User: What is the target? Here are the sequences.

Target: MAMALVFQYGSNCLESQINSKDRLCGDAKFIEIAETVDDFVLAFDVWSTGRQCAASDILSSPGVKVWGVLYDVPDFLIERKTAAAQNRKSLDAIEGEGTNYKRETIDVRQHSGPIVKALTYRVRNPKPDLHTSLEYVGYIVDGLRERGVREDYIAQVKNLAATNNPAIATQVQEL

Starting nanobody: EVQLVESGGGLVQAGGSLRLSCVASGITKLKYTMAWYRQPPGNERDWVATILGTEAYYADSVKGRFTVSRDNAKNTLYLQMNSLEPEDTATYYCWDVQYKIWGQGTLVTVSS

This is the structural model for those sequences.
């Protein structure tokens, strides 16, 4: 079965999110934690109707890196047409490719050292005045923790969320 | 509406110091991720530093000599520049990563 590498930095860092019954149904295989080779910063700049909050993005930003989770995903599950031919929902559909997000290829450095090319999803039209939610950020934090990402990066994620949405600032620090 | 205004530039001798300020004006607060760039005469803009809240990252050419900081109560980003060298001569700009806006810049000239 042909496989594609996919880098996730948002709620899909949590395996139960990406592999839920209405998503990839257990077919996303965890490979390793990884960081972006190019410089990006995590942002919350697109409205998710399903989440009812601002969802995550990565924006070009010199001097900083994003950590996330590298998955191996059956190639037929990436695009809508090939997934639909197998009566499955595609990752493109899950991520809203074509509307909110665009599938791109980026370089990531696996924690073990090697650089690989991976698919990822970046926001097409970032909006700077949207607010994320405690629940959504909780999925990111839980996903990063279950895979052992350093707590100093997780603290950065919490601080970014607290600044983005002052209404959750105290609670997000307790995650 | 959203506007960034740099100040504090001027003429300084090599080895000297300057502190630059970048004030966010209007109702918009200084965002969590801000950066400093510089444009030497006749060259492209070069990255200088990025700040994530209070955590700062620097280009190798300025590491140890420059310090970025912020005062959120004053909506102001600072760049403290020490041990200035003639190659630090440039127009310095602050950059808001999220709004993707530049300030108008402040000129720093370092004489030998």
């Amino acid at each position: 079965m042909a496989m594609a590498l996919v880098f996730q930095y948002g709620s899909n860092c949590l395996e139960s999110q990406i592999n839920s019954k209405d998503r990839l149904c257990g077919d996303a295989k965890f490979i390793e934690i990884a960081e972006t080779v190019d410089d990006f910063v995590l942002a919350f700049d697109v409205w998710s109707t399903g989440r009812q909050c601002a969802a995550s993005d990565i924006l070009s930003s010199p001097g900083v890196k994003v950590w996330g989770v590298l998955y191996d995903v059956p190639d037929f599950l990436i695009e809508r047409k090939t997934a639909a031919a197998q009566n499955r929902k595609s990752l493109d559909a899950i991520e809203g490719e074509g509307t909110n997000y665009k599938r791109e290829t980026i370089d990531v450095r696996q924690h073990s050292g090697p650089i690989v090319k991976a698919l990822t999803y970046r926001v097409r039209n970032p909006k700077p005045d949207l607010h994320t939610s405690l629940e959504y950020v909780g999925y990111i934090v839980d996903g990063l923790r279950e895979r052992g990402v350093r707590e100093d990066y997780i603290a950065q994620v919490k601080n970014l969320a607290a600044t983005n949405n002052p209404a959750i600032a105290t609670q997000v620090q307790e995650l | 509406e959203v506007q960034l205004v740099e100040s504090g530039g001027g003429l300084v001798q090599a080895g000297g110091s300057l502190r630059l300020s970048c004030v966010a004006s209007g109702i918009t607060k200084l965002k969590y991720t801000m950066a400093w760039y510089r444009q030497p005469p006749g060259n492209e803009r070069d990255w200088v530093a990025t700040i994530l809240g209070t955590e700062a990252y620097y280009a190798d050419s300025v590491k140890g000599r420059f310090t970025v900081s912020r005062d959120n109560a004053k909506n102001t980003l600072y760049l403290q520049m020490n041990s200035l060298e003639p190659e630090d001569t440039a127009t310095y700009y602050c950059w808001d990563v999220q709004y993707k806006i530049w300030g108008q810049g402040t000129l720093v000239t370092v004489s030998s």

Expert: It is a bacterial gamma-glutamylcyclotransferase, or possibly one domain of it. The structures and binding outcomes here are all computed by a model, not measured.

User: Where is the site?

Expert: It spans a target helix from Q156 to N164, strand residues V41 to F44, L59 and S60, and loops at S61 to V64 and P128 to D129. Numbering is sequential along each chain, with no antibody scheme. Each variant builds on the incumbent, the best design so far. Initially that is the starting nanobody, which the model cannot place reliably.

User: If the binder carried L52I in CDR2, would its binding get stronger?

Expert: No, it is predicted to weaken. Isoleucine moves the side chain's branch nearer the backbone, but neither design docks convincingly, so contacts offer no explanation.

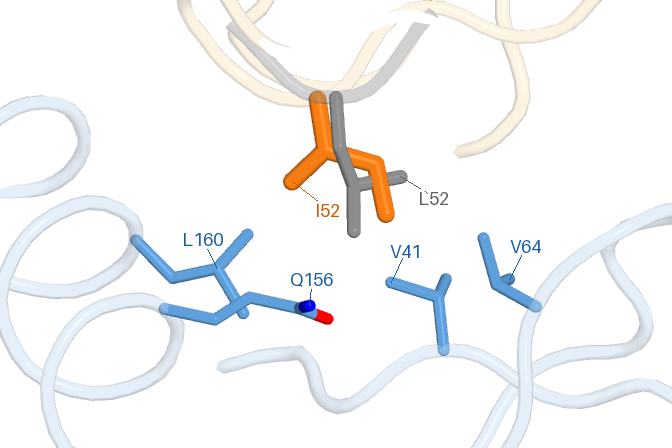
L52I near target V41, V64, Q156 and L160, with the old side chain gray, the new one orange and target residues blue. Each close-up shows one of several predicted models, with close polar atoms joined by dashes; the text goes by what most predictions agree on, which may be fewer bonds.

User: Would Y32L in CDR1, together with L52W, leave it binding any differently?

Expert: Yes, more weakly, the model predicts. One position loses an aromatic ring and the other gains one. The placement stays uncertain, and neither mutation can be blamed individually.

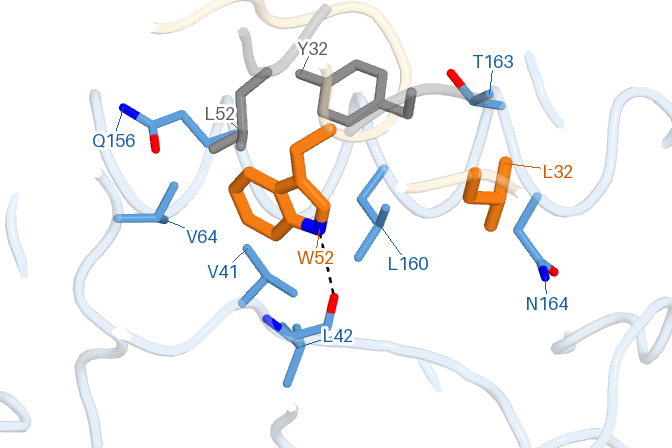
Y32L and L52W with target residues including V41, V64, L160 and T163.

User: True or false: the E55K variant binds less tightly than the incumbent.

Expert: True, its predicted binding is weaker. The mutation reverses a CDR2 charge, but without a dependable pose no target partner can be assigned.

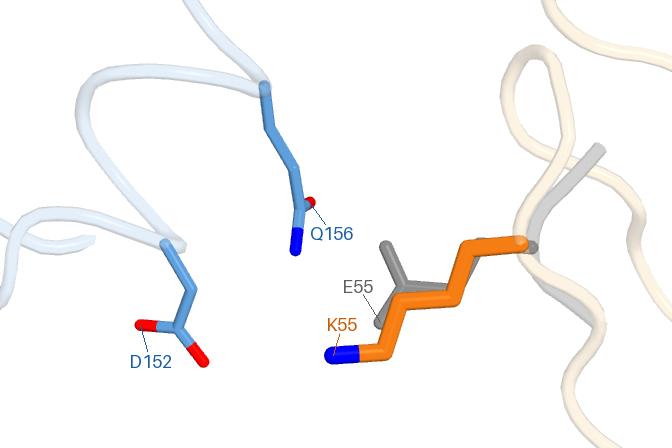
E55K with target D152 and Q156.

User: Would Y32F plus Y57M, in CDR2, strengthen binding?

Expert: No, the model expects it to weaken. Both mutations remove a tyrosine hydroxyl, and methionine also replaces a ring with a flexible chain. The binder remains unsettled, leaving the cause open.

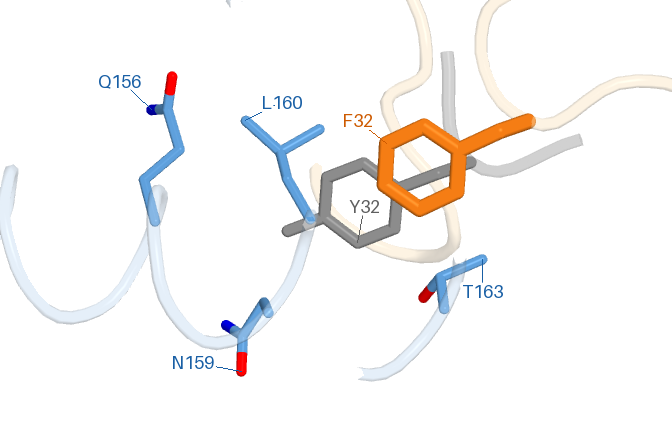
Y32F with target Q156, N159, L160 and T163.

User: Would T50R and Y57N, both in CDR2, make any difference?

Expert: Yes, computed binding is weaker. A small polar residue becomes long and positive, while an aromatic one becomes a short amide. There are still no trustworthy contacts to interpret.

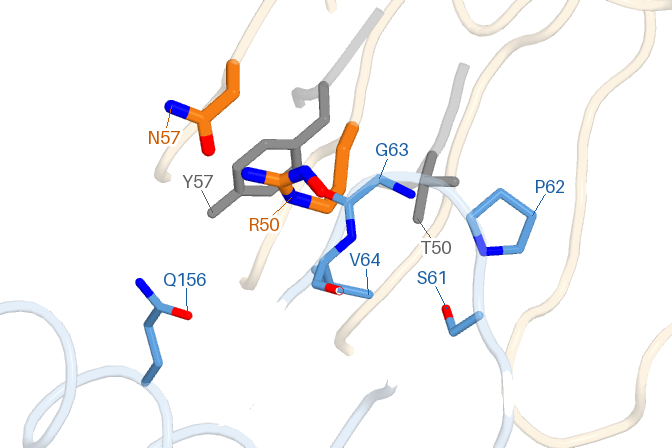
T50R and Y57N with target S61 to V64 and Q156.

User: True or false: L52R binds less tightly than the incumbent.

Expert: True, as predicted. Trading a hydrophobic side chain for a charged one brings no reliable pose either, so the starting nanobody stays the incumbent.

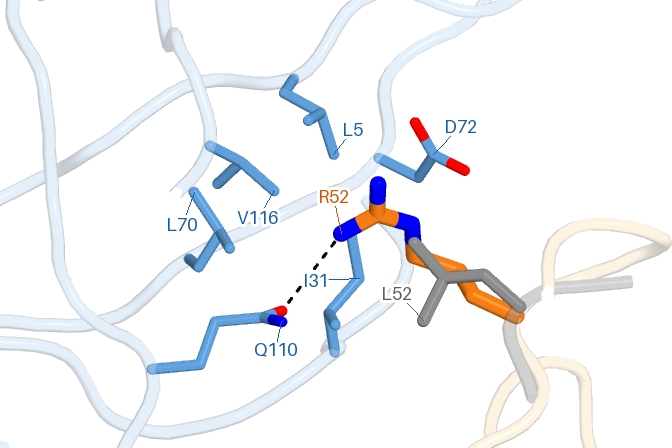
L52R with target L5, I31, L70, D72, Q110 and V116, the old binder overlaid on the new pose.

User: If it carried T33V in CDR1 along with L52V, would binding get stronger?

Expert: Yes, it is predicted to strengthen, and this becomes the incumbent. The binder now takes a defined position, with its V33 against target V41 and its V52 against target V64 and Q156. Replacing threonine's hydroxyl with a methyl plausibly suits the nonpolar V41, though this variant alone cannot divide the credit.

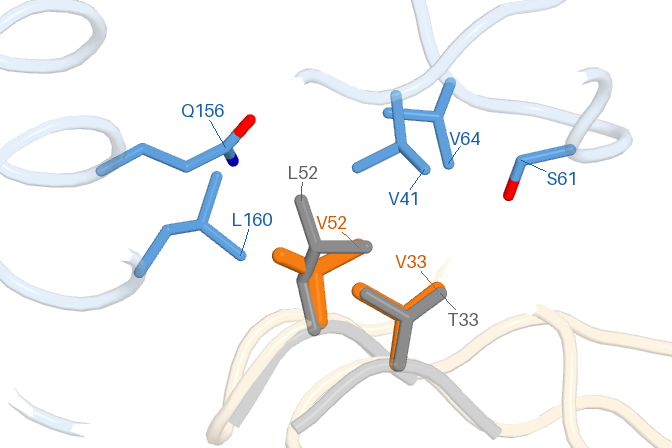
T33V and L52V with target V41, S61, V64, Q156 and L160.

User: Would V52L, restoring the leucine, leave it binding any differently?

Expert: No, essentially no differently in the prediction. Leucine keeps target V64 and Q156 and also reaches V41. Elsewhere, binder V97 settles against target L59, while binder T50 loses its packing with V64. This variant differs from the start only by T33V, which points to that mutation as the source of the earlier gain. The incumbent keeps V52.

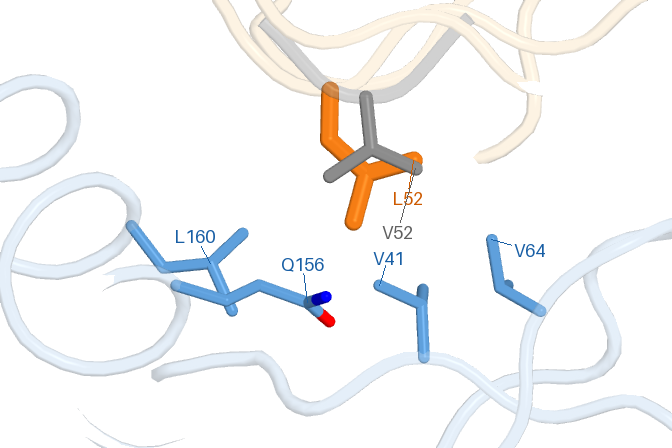
V52L with target V41, V64, Q156 and L160.

User: True or false: V52P binds less tightly than the incumbent.

Expert: False; predicted binding is roughly equal. Proline gives up valine's packing and only grazes target V41, Q156 and L160. Binder Y57 loses target G63, but binder Y32 and Q98 gain target N164 and P128, respectively, which may compensate. With V33 present, position 52 seems tolerant. The incumbent stands.

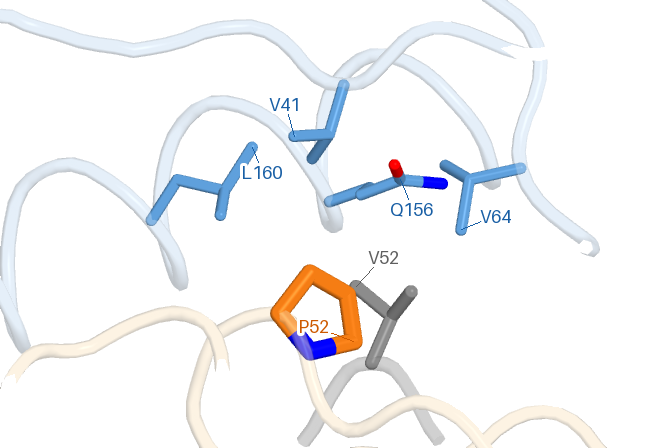
V52P with target V41, V64, Q156 and L160.

User: Would binding get stronger with V97H in CDR3?

Expert: No, it is predicted to weaken greatly. Valine only brushes target V41, L59, S60 and S61, yet with histidine the model can no longer place the binder reliably. A larger, polar ring may not fit this partly hydrophobic space. Light contact need not mean spare room.

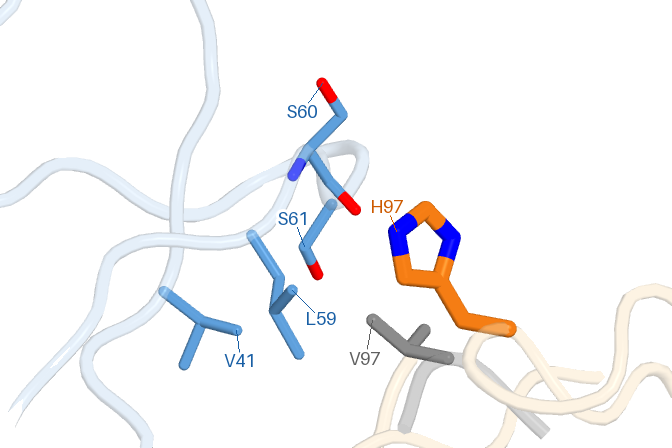
V97H with target V41, L59, S60 and S61.

User: Would T50N change the binding?

Expert: Yes, the modelled binding is far weaker. Binder T50 hydrogen-bonds to the backbone of target P62 and rests against V64; with asparagine, the pose becomes uncertain. Threonine offers a hydroxyl and a methyl on one short branch, and an amide probably cannot serve both partners in that geometry.

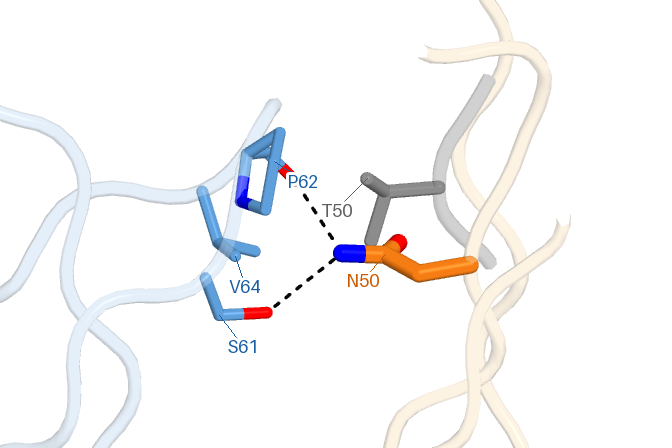
T50N with target S61, P62 and V64.

User: True or false: T28I in CDR1 with Y99K in CDR3 binds less tightly than the incumbent.

Expert: True, predicted binding drops, and the defined pose is lost. Binder T28 only skims target D129, whereas binder Y99 lies against P128 and hydrogen-bonds to D129. Lysine could in principle pair with that aspartate, but it lacks a ring to lay against proline. That makes Y99K the likelier cause, though the mutations are not separated.

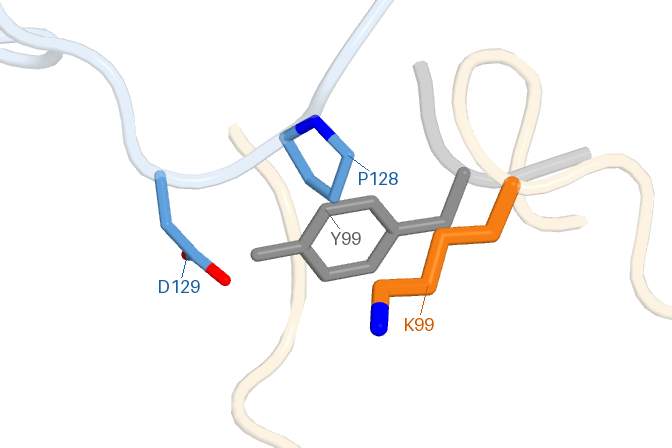
Y99K with target P128 and D129.

User: If the binder carried Y32I, would binding strengthen?

Expert: No, it is expected to stay about the same. Tyrosine covers N159, L160 and T163 on the target helix. Isoleucine keeps T163 and exchanges the others for N164, while binder framework residue Y37 gains target P62. A ring seems dispensable here, but the incumbent retains Y32.

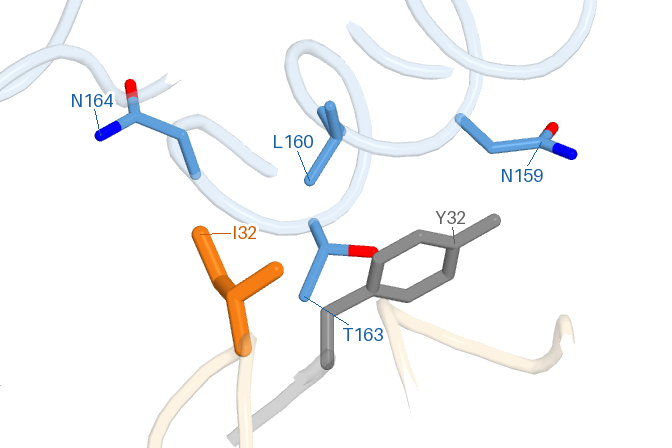
Y32I with target N159, L160, T163 and N164.

User: Would T28S leave it binding any differently?

Expert: No, the prediction is essentially unchanged. Threonine's faint contact with target D129 disappears, serine finds no lasting partner, and binder V97 packs against target L59. Position 28 appears peripheral, and the incumbent stands.

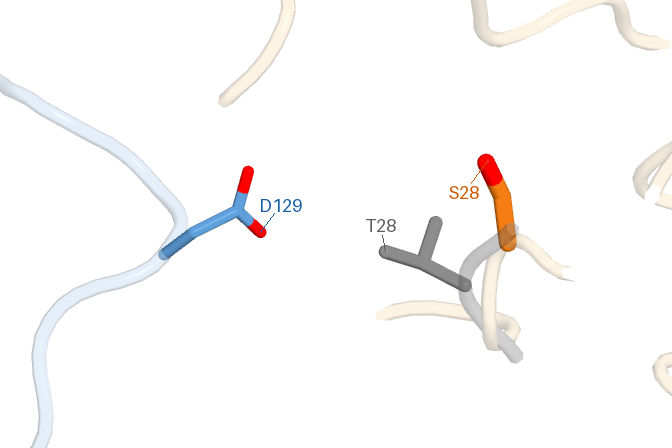
T28S with target D129.

User: True or false: G53V in CDR2 binds less tightly than the incumbent.

Expert: False; it is predicted to bind far more tightly and becomes the incumbent. Glycine makes no consistent contact, whereas valine fits against target N159 and L160. Binder Y37 also gains target P62, and binder E55 forms a hydrogen bond to target Q156. Valine probably fills a gap beside the helix and may restrain the loop, helping the wider interface settle.

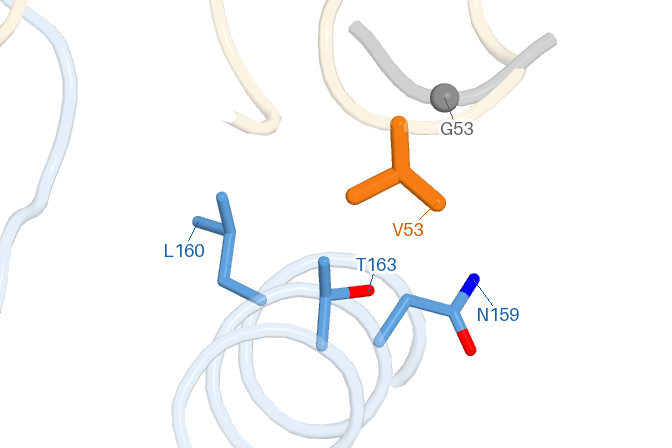
G53V with target N159, L160 and T163.

User: Would Y57I make binding stronger?

Expert: No, computed binding stays about the same. Tyrosine lies over target G63 and V64 and hydrogen-bonds to Q156. Isoleucine keeps only G63, and binder E55 loses its bond to Q156 as well. The contacts do not explain why this costs so little, but neither bond appears essential. The incumbent keeps Y57.

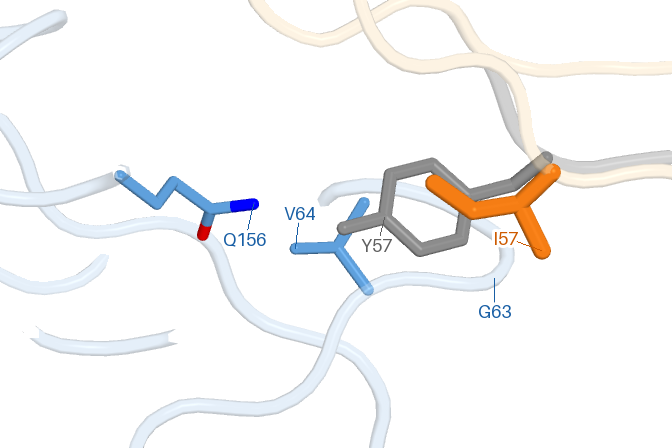
Y57I with target G63, V64 and Q156.

User: Would Y57W leave it binding any differently?

Expert: Yes, more weakly, according to the model. Tryptophan still covers target G63 and V64 but loses the hydrogen bond to Q156. Isoleucine loses that bond without a clear penalty, so an awkward fit of the larger ring is the more plausible reason.

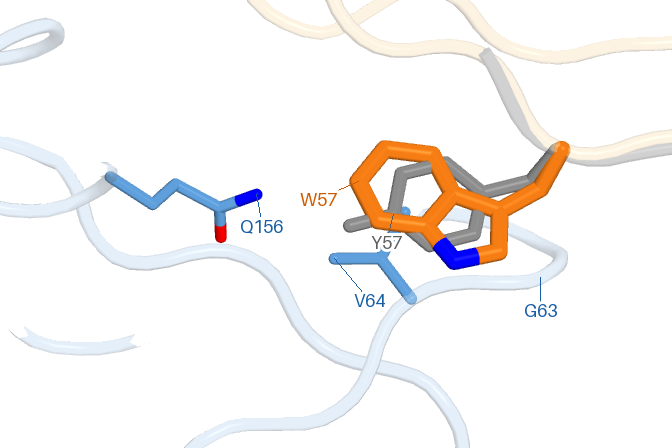
Y57W with target G63, V64 and Q156.

User: Which design comes out best overall?

Expert: The one carrying T33V, L52V and G53V. It has a confidently modelled interface and far stronger predicted binding than the start.

Its sequence is: EVQLVESGGGLVQAGGSLRLSCVASGITKLKYVMAWYRQPPGNERDWVATIVVTEAYYADSVKGRFTVSRDNAKNTLYLQMNSLEPEDTATYYCWDVQYKIWGQGTLVTVSS

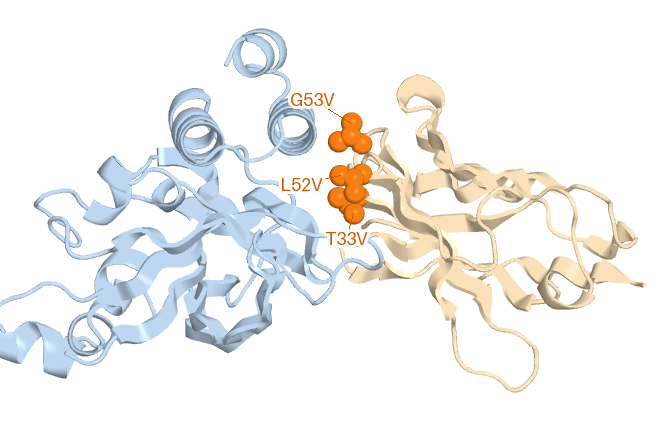
The final complex, with the target pale blue, the binder pale orange and side chains that differ from the start as orange spheres.

User: What does this target want from a binder?

Expert: The predictions favor compact hydrophobic side chains at binder position 33, against target V41, and position 53, against target N159 and L160. With V33 in place, valine, leucine and proline serve about equally at 52. Tyrosine or isoleucine suits both 32, on the target helix, and 57, beside target G63.

They also favor keeping binder T50, which meets the target's P62 backbone and V64, and the small V97, beside target L59 and S61. Binder framework residues Y37 and W47 cover target P62. At the target's P128 and D129 loop, binder Y99 supplies packing and a hydrogen bond, and binder K31 adds a backbone hydrogen bond to P128 and a salt bridge to D129, although K31 is never varied.

The predictions argue most strongly against histidine at binder position 97 and asparagine at 50, and also against tryptophan at 57 and the pairing of T28I with Y99K.